Biochemist: The target is a bacterial protein encoded in hypervariable junctions of pilus gene clusters.

Target sequence: MNMMNCNGYAARIDYSDEDGLFVGHIVGIKDVVGFHGASVSELRAVFEEAVTDYLETCAKLGRAPQKPTRAS

Starting nanobody, numbered sequentially along the chain: QVQLVESGGALVQPGGSLRLSCAASGFTFDRSADRWYRQAPGKEREWVAGIVGRRGKPSYEDSVEGRFTISRDDARNTVYLQMNSLKPEDTAVYYCTKSEYSYTSYYPESYWGQGTQVTVSS

Backbone model:
């Protein structure tokens, strides 16, 4: 459960004991996109939303979304 | 500053239905995660359902999927939990929470209501 993938993006998943939440961060891009979910199923849903929000924000600003630069 | 007030908790018989409401005052989030938790006496608080994002994508804990439905009314700034086919094990204090599900700088705060009691007993 360390990694999730969505629409060409990958996220590293950690668990925060302090917050009682799973915490994800998109990897392989310079922009910082974090997200959190209370369960694995919710985390998948919020990850999809976070990627969608990122892409829409880039489009709104007239900016190309960053592509992951790791091994892929 | 967000204030959350749950309502709709009651005593019902097994097989019954309830609709819980979570009214938020102050503002709404575009990147909102709205969640319901419950805590039964002597047990740890557990997540029940969430509705996330501006598209309102719902998710559920396995034991309530198919029986509970989370929904959100943005015009009323209110989140609902429709609970059908209630069982004695659903007895708990139900809490709603609200936070931003994604962030770029600071981890967002979660806001909690005071809770509403649901009792399922014959």
């Amino acid at each position: 459960m360390n990694m999730m993938n969505c629409n060409g993006y990958a996220a590293r998943i950690d668990y925060s004991d302090e917050d009682g939440l799973f915490v994800g961060h998109i990897v392989g891009i310079k922009d910082v996109v974090g997200f959190h979910g209370a369960s694995v199923s919710e985390l998948r849903a919020v990850f999809e939303e976070a990627v969608t929000d990122y892409l829409e924000t880039c489009a709104k600003l007239g900016r190309a979304p960053q592509k992951p630069t790791r091994a892929s | 500053q967000v204030q959350l007030v749950e309502s709709g908790g009651a005593l019902v018989q097994p097989g019954g239905s309830l609709r819980l409401s979570c009214a938020a005052s102050g503002f709404t989030f575009d990147r909102s995660a709205d969640r319901w938790y419950r805590q039964a006496p002597g047990k740890e608080r557990e997540w029940v359902a969430g509705i996330v994002g501006r598209r309102g994508k719902p998710s559920y804990e396995d034991s309530v999927e198919g029986r509970f439905t989370i929904s959100r009314d943005d015009a009323r700034n209110t989140v609902y939990l429709q609970m059908n086919s209630l069982k004695p094990e659903d007895t708990a204090v139900y809490y709603c929470t609200k936070s931003e599900y994604s962030y770029t700088s600071y981890y967002p705060e979660s806001y909690w209501g005071q809770g509403t009691q649901v009792t399922v007993s014959s």

Structural biologist: All structures and binding effects discussed here are computed predictions, not measurements.

Biochemist: With the starting nanobody as the reference, what does R55L+K57D+Y101V+Y103F do?

Structural biologist: Predicted affinity is about the same, so the reference stays. In CDR2, R55L and K57D give up salt bridges to target E48, E49 and E56, and the new aspartate faces like charges. In CDR3, Y101V loses a hydrogen bond to target D53. Gains may offset this: binder F103 settles against target V33, D53, Y54 and T57, and binder R31 pairs with target E49.

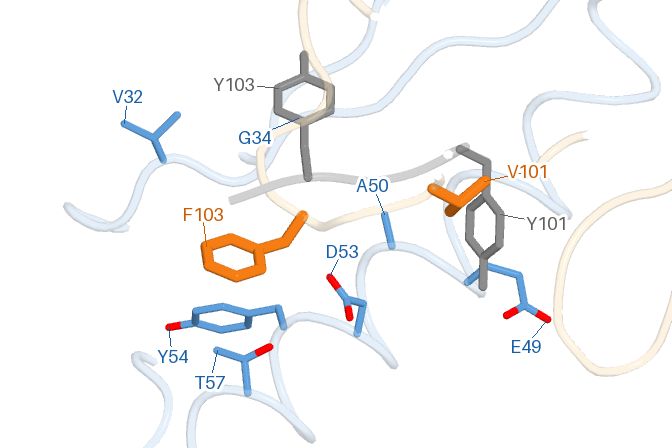
Y103F and Y101V near target E49, D53 and Y54, with the old binder overlaid on the new pose, old side chains gray, new ones orange and target residues blue. The close-ups each come from a single predicted structure, whose polar contacts are dashed; the discussion ignores those that don't recur across predictions.

Biochemist: What about S102Y in CDR3?

Structural biologist: The modelled interaction is essentially unchanged, and the swap is dropped. Serine only grazes target G34, whereas tyrosine lies against V33, A50 and D53. Meanwhile, binder R55 loses its contact with target T52, which may cancel the benefit.

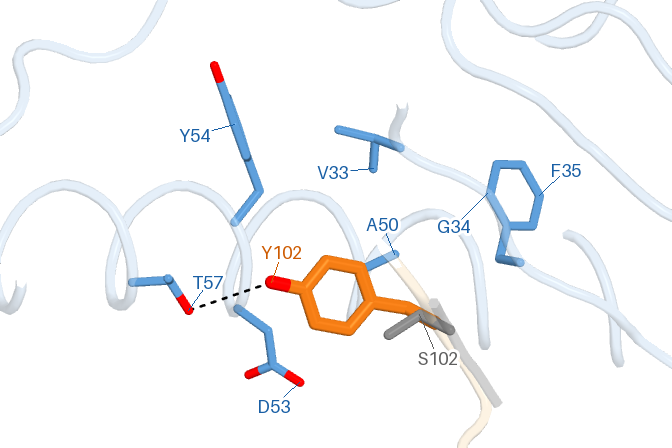
S102Y beside target V33, A50 and D53.

Biochemist: And G50Y in CDR2?

Structural biologist: It is predicted to impair binding. The glycine just reaches target E42, and the tyrosine variant cannot be placed reliably. There may be too little room for a ring.

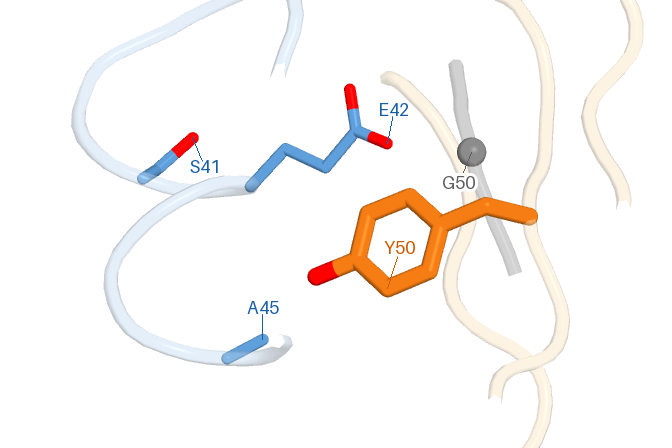
G50Y with target S41, E42 and A45.

Biochemist: How does S102T compare with the reference?

Structural biologist: Predicted affinity holds level, so the reference stands. Threonine adds a methyl group and brushes target A50 and D53 as well as G34, but makes no firm contact.

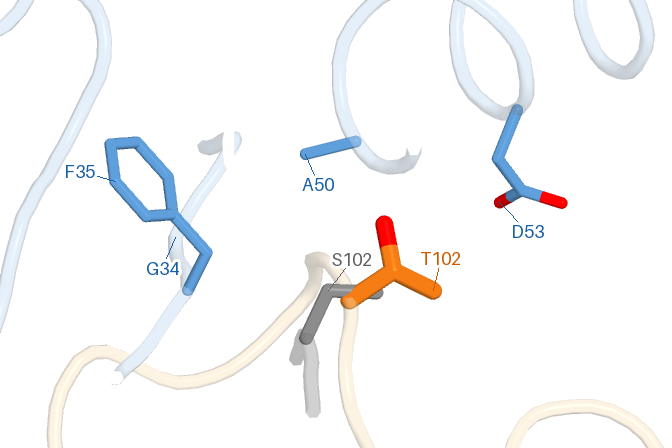
S102T near target G34, A50 and D53.

Biochemist: What happens with A33L in CDR1?

Structural biologist: Predicted affinity increases greatly, and this variant becomes the reference. Alanine has no consistent partner, while leucine reaches E42 and V46 on a target helix. Its longer hydrophobic side chain probably fills a gap against the valine and the glutamate's methylene groups. Even a charged residue offers some nonpolar surface.

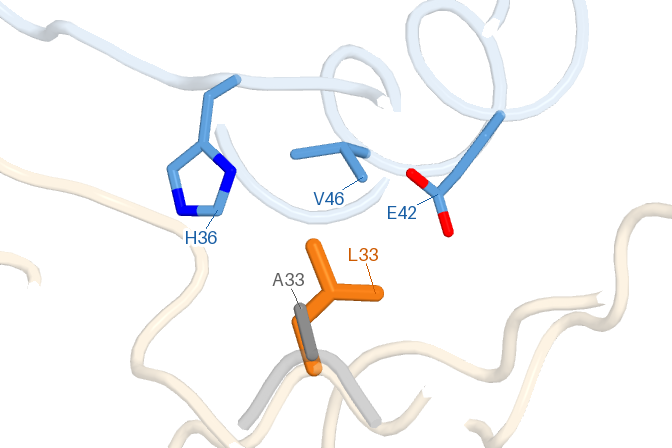
A33L with target H36, E42 and V46.

Biochemist: On that background, what does E100D do in CDR3?

Structural biologist: The modelled interaction gets weaker. Both residues hydrogen-bond to target H36 through their backbone, and both carry the same charge. The contacts don't explain the cost of the shorter side chain.

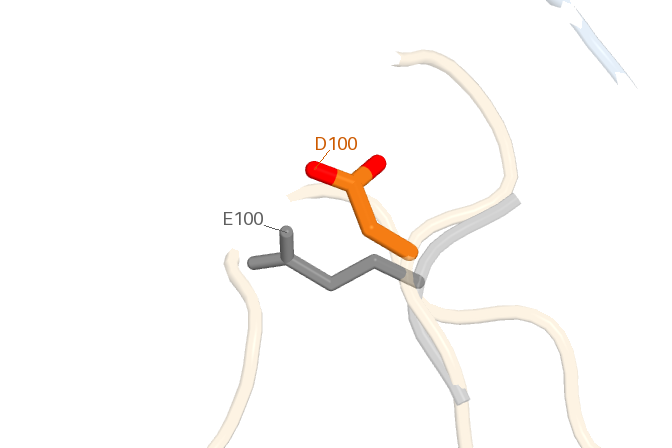
E100D, with no target residue close enough to draw.

Biochemist: And G50E?

Structural biologist: Predicted affinity decreases sharply, and no dependable binding pose emerges. Replacing glycine would put both bulk and negative charge near target E42, and either could be unfavorable.

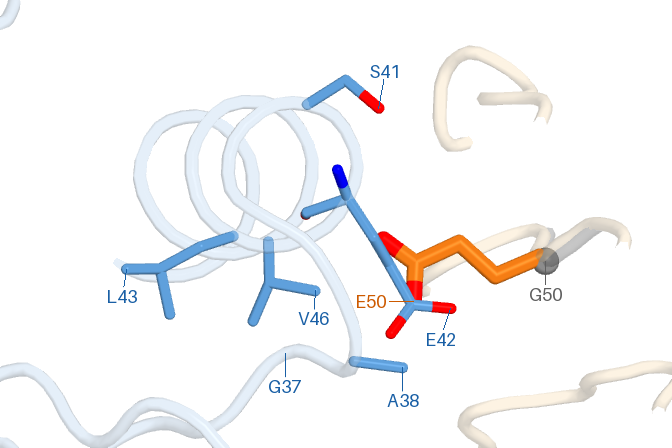
G50E overlaid on the earlier design's pose, near target A38, S41 and E42.

Biochemist: What comes of K57R+P58T+S102Y+Y107P?

Structural biologist: This combination is predicted to improve binding and becomes the reference. Like the lysine, binder R57 touches target A45 and forms a salt bridge with E48, but its broad guanidinium group also pairs with E49 and hydrogen-bonds to T52. Binder Y102 rests on target V33 and F35, and binder R55 gains a salt bridge to target D53. Binder positions 58 and 107 have no lasting target contact before or after. Since the swaps arrive together, none can take the credit alone.

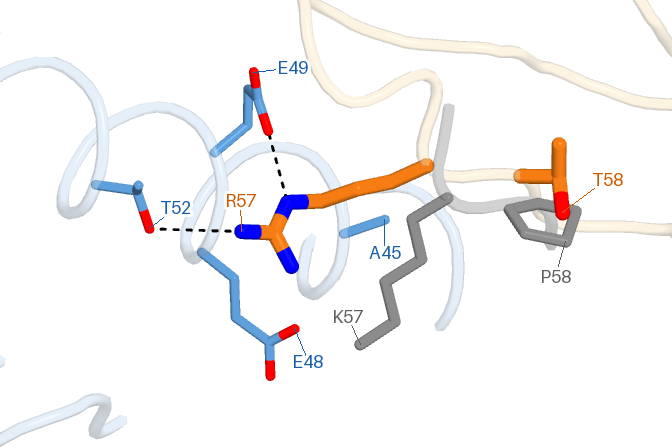
K57R and P58T with target A45, E48, E49 and T52.

Biochemist: How does E100Y fare?

Structural biologist: Predicted binding hardly changes, so the glutamate stays. The backbone hydrogen bond to target H36 persists, as it needs no particular side chain. Binder P108 also closes against that histidine, without evident benefit.

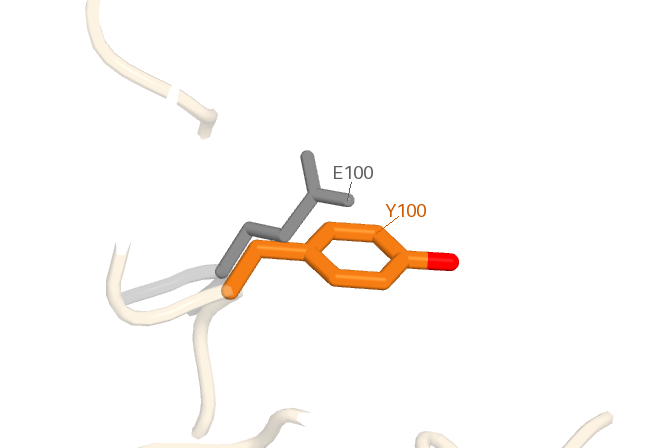
E100Y, with no target residue near enough to show.

Biochemist: What about R31G+R57G+S99L+Y103G?

Structural biologist: The modelled interaction gets much weaker, leaving no trustworthy pose. In the reference, binder R57 pairs with target E48 and E49, and binder Y103 lies along target G34 and F35, while binder R31 and S99 make only glancing contacts. The glycines remove side chains and may loosen all three loops, but their effects cannot be separated from the leucine's.

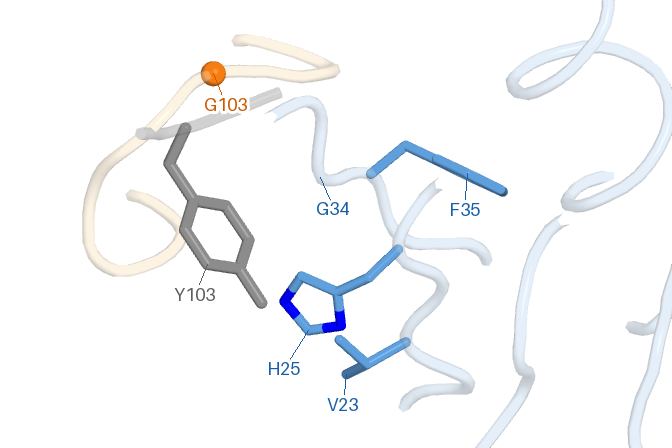
Y103G with target V23, H25, G34 and F35.

Biochemist: What does R35I do in CDR1?

Structural biologist: It is predicted to impair binding severely. The arginine hydrogen-bonds to target H36, leans on A38 and forms a salt bridge with E42. Isoleucine keeps only packing against E42, and binder Y101 loses its hydrogen bond to target D53. New contacts elsewhere apparently cannot replace these polar interactions.

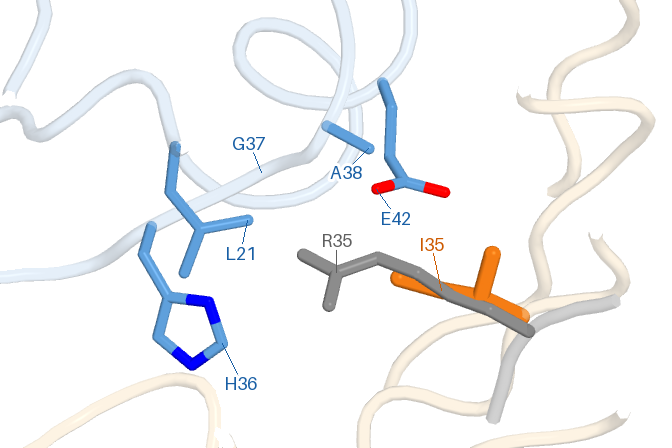
R35I near target H36, A38 and E42.

Biochemist: And G53N in CDR2?

Structural biologist: Predicted affinity decreases steeply. The glycine's light touch on target E49 disappears, as do the backbone hydrogen bonds from binder R54 and R55 to that residue. Glycine probably permits a loop shape that aims those backbone groups at the carboxylate.

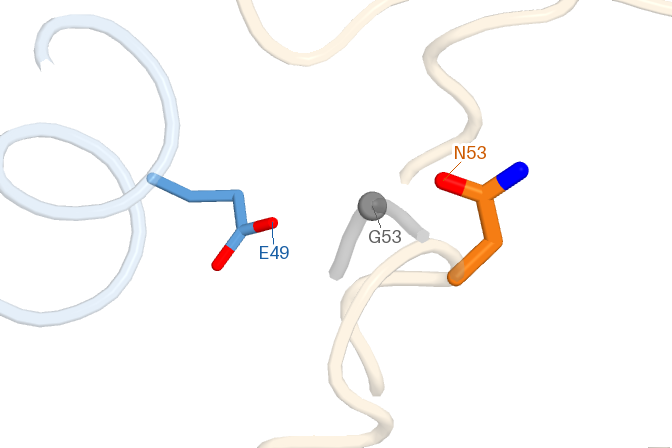
G53N beside target E49.

Biochemist: How about L33V+Y101F+Y103L+P108A?

Structural biologist: The modelled interaction weakens. The shorter valine only skims target H36 and E42, losing leucine's packing. Binder F101 keeps the ring contacts but lacks the hydroxyl that bonds to target D53. Binder L103 retains the backbone bond to target G34 but no longer covers G34 and F35. Binder position 108 still just brushes target H36. Any of these losses could contribute.

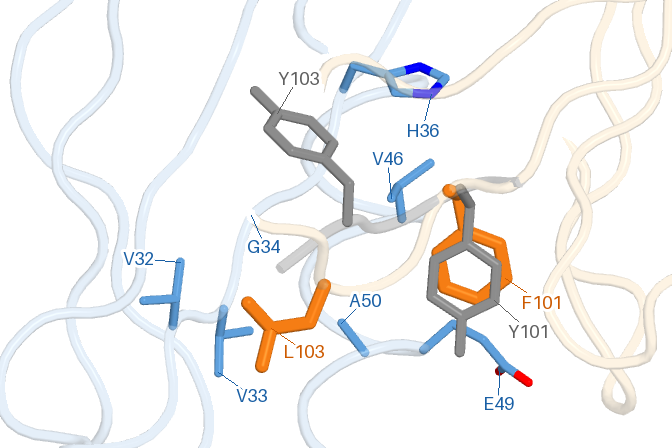
Y101F and Y103L with target G34, V46, E49 and A50.

Biochemist: What is the effect of S110I in CDR3?

Structural biologist: Predicted affinity increases, making this variant the reference. Serine has no regular target contact, whereas isoleucine lightly touches target L21 and H36, and binder P108 now sits against that histidine. The direct contact is modest, so some of the gain may come from positioning the loop.

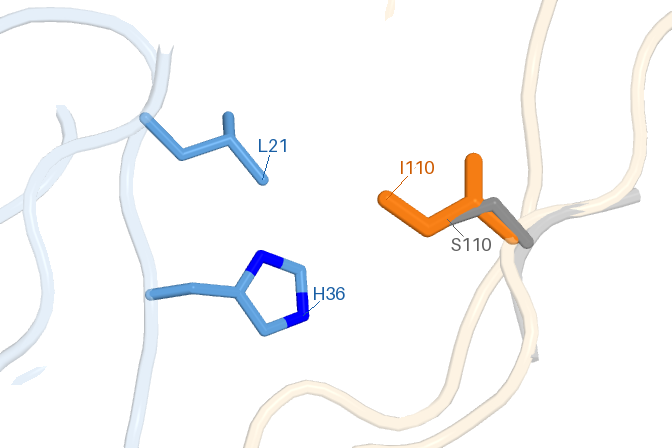
S110I near target L21 and H36.

Biochemist: And V52R+Y101E+Y102F+Y103N?

Structural biologist: Together they are predicted to impair binding greatly, and the pose becomes uncertain. In the reference, binder V52 and Y101 cover the target helix around V46 and E49, while binder Y102 and Y103 cover target V33 through F35. Putting charges into the helix contact and removing aromatic rings plausibly disrupts that fit, though no single swap can be blamed.

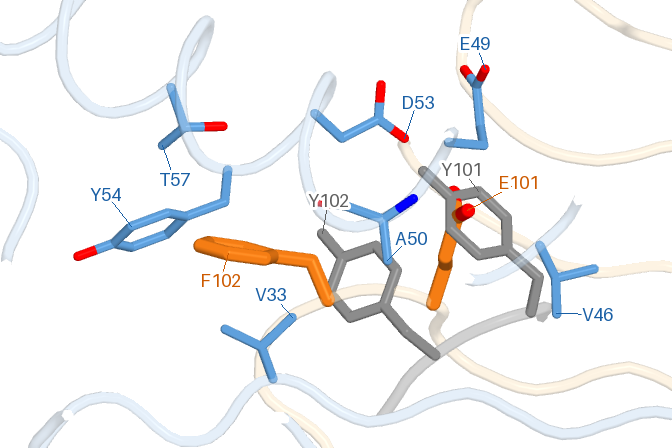
Y101E and Y102F with target V33, V46, E49 and D53.

Biochemist: What does G50D give?

Structural biologist: A large decrease in predicted affinity, with no reliable placement on the target. Aspartate is shorter than glutamate, but would still bring a side chain and a like charge to where glycine approaches target E42.

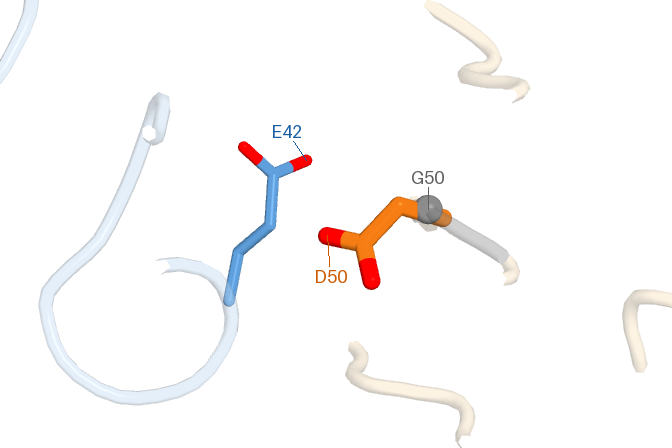
G50D beside target E42.

Biochemist: What about S99L by itself, in CDR3?

Structural biologist: The modelled interaction gets far weaker. In the current reference, the serine hydrogen-bonds to target H36, which leucine merely grazes. Binder R35 and E100 also lose their hydrogen bonds to that histidine, and binder P108 loses its packing there. The bulkier residue seems to upset the whole cluster.

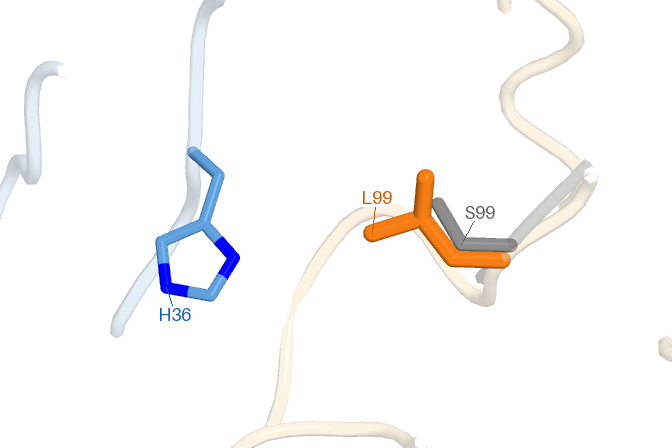
S99L beside target H36.

Biochemist: How does L33A+G56R+E100D+Y101S turn out?

Structural biologist: Predicted affinity decreases. Binder A33 gives up packing against target E42 and V46. Binder S101 still touches target V46 but loses E49, A50 and the bond to D53. Binder R56 finds no stable partner, and binder D100 keeps its backbone bond to target H36. The result fits the single swaps at 33 and 100, without revealing each one's share.

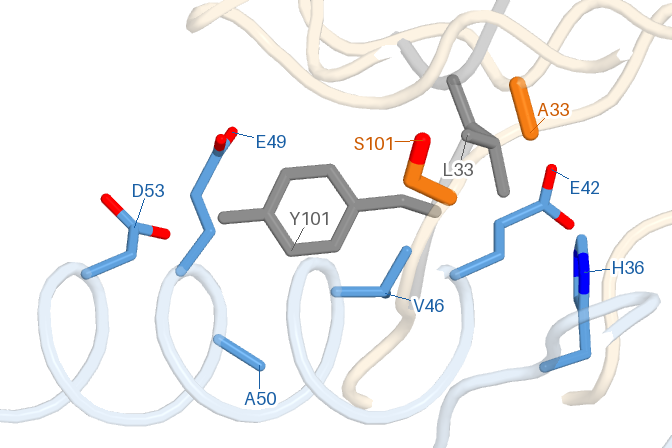
Y101S and L33A with target E42, V46, E49 and D53.

Biochemist: And G50E on the current reference?

Structural biologist: It is again predicted to impair binding severely. This time the glutamate is placed against target E42, bringing two acids together. Binder R35 trades its hydrogen bond with target H36 for bonds to the target backbone, and both it and binder W47 lose contact with target A38. Repulsion may contribute, but neutral tyrosine also fares poorly here, suggesting that crowding matters too.

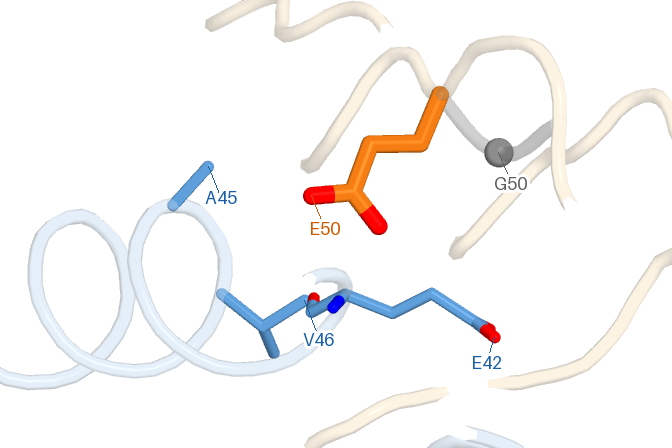
G50E with target E42, A45 and V46.

Biochemist: Which design is best overall?

Structural biologist: The one carrying A33L+K57R+P58T+S102Y+Y107P+S110I. Its modelled interaction is much stronger than the starting nanobody's, with moderate confidence in the predicted interface.

Final sequence: QVQLVESGGALVQPGGSLRLSCAASGFTFDRSLDRWYRQAPGKEREWVAGIVGRRGRTSYEDSVEGRFTISRDDARNTVYLQMNSLKPEDTAVYYCTKSEYYYTSYPPEIYWGQGTQVTVSS

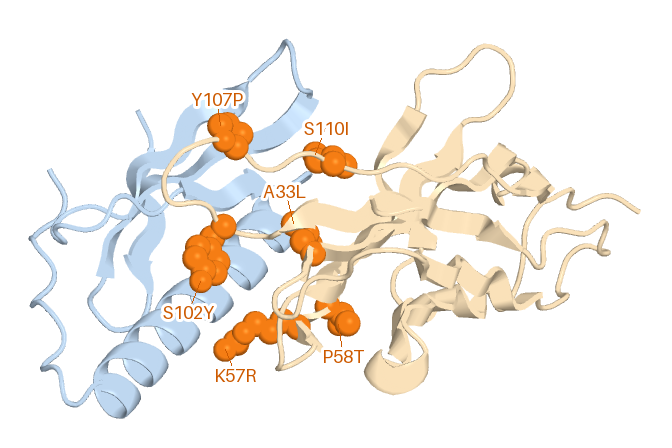
The whole final complex, with the target pale blue, the binder pale orange and side chains that differ from the start as orange spheres.

Biochemist: So what does this target want from a binder?

Structural biologist: The predictions favor hydrophobic packing on the target helix around V46, supplied by binder L33, V52 and Y101, with leucine clearly preferred to alanine at 33. Around that patch they favor arginines that reach the helix's acids: binder R35 for target E42, and binder R54, R55 and R57 for the stretch from target E48 to E56.

Along the target strand, they favor a small hydrogen-bonding residue at binder 99, which meets target H36 together with binder R35 and the backbone of E100. Nearby, isoleucine is preferred to serine at binder 110. Aromatic residues at binder 102 and 103 cover target V33 through F35, though their individual value is less certain.

The predictions argue for keeping glycine at binder 50 and 53. They disfavor acids or bulk beside target E42 at binder 50, hydrophobic replacements for binder R35 or S99, and shortening binder E100 to aspartate.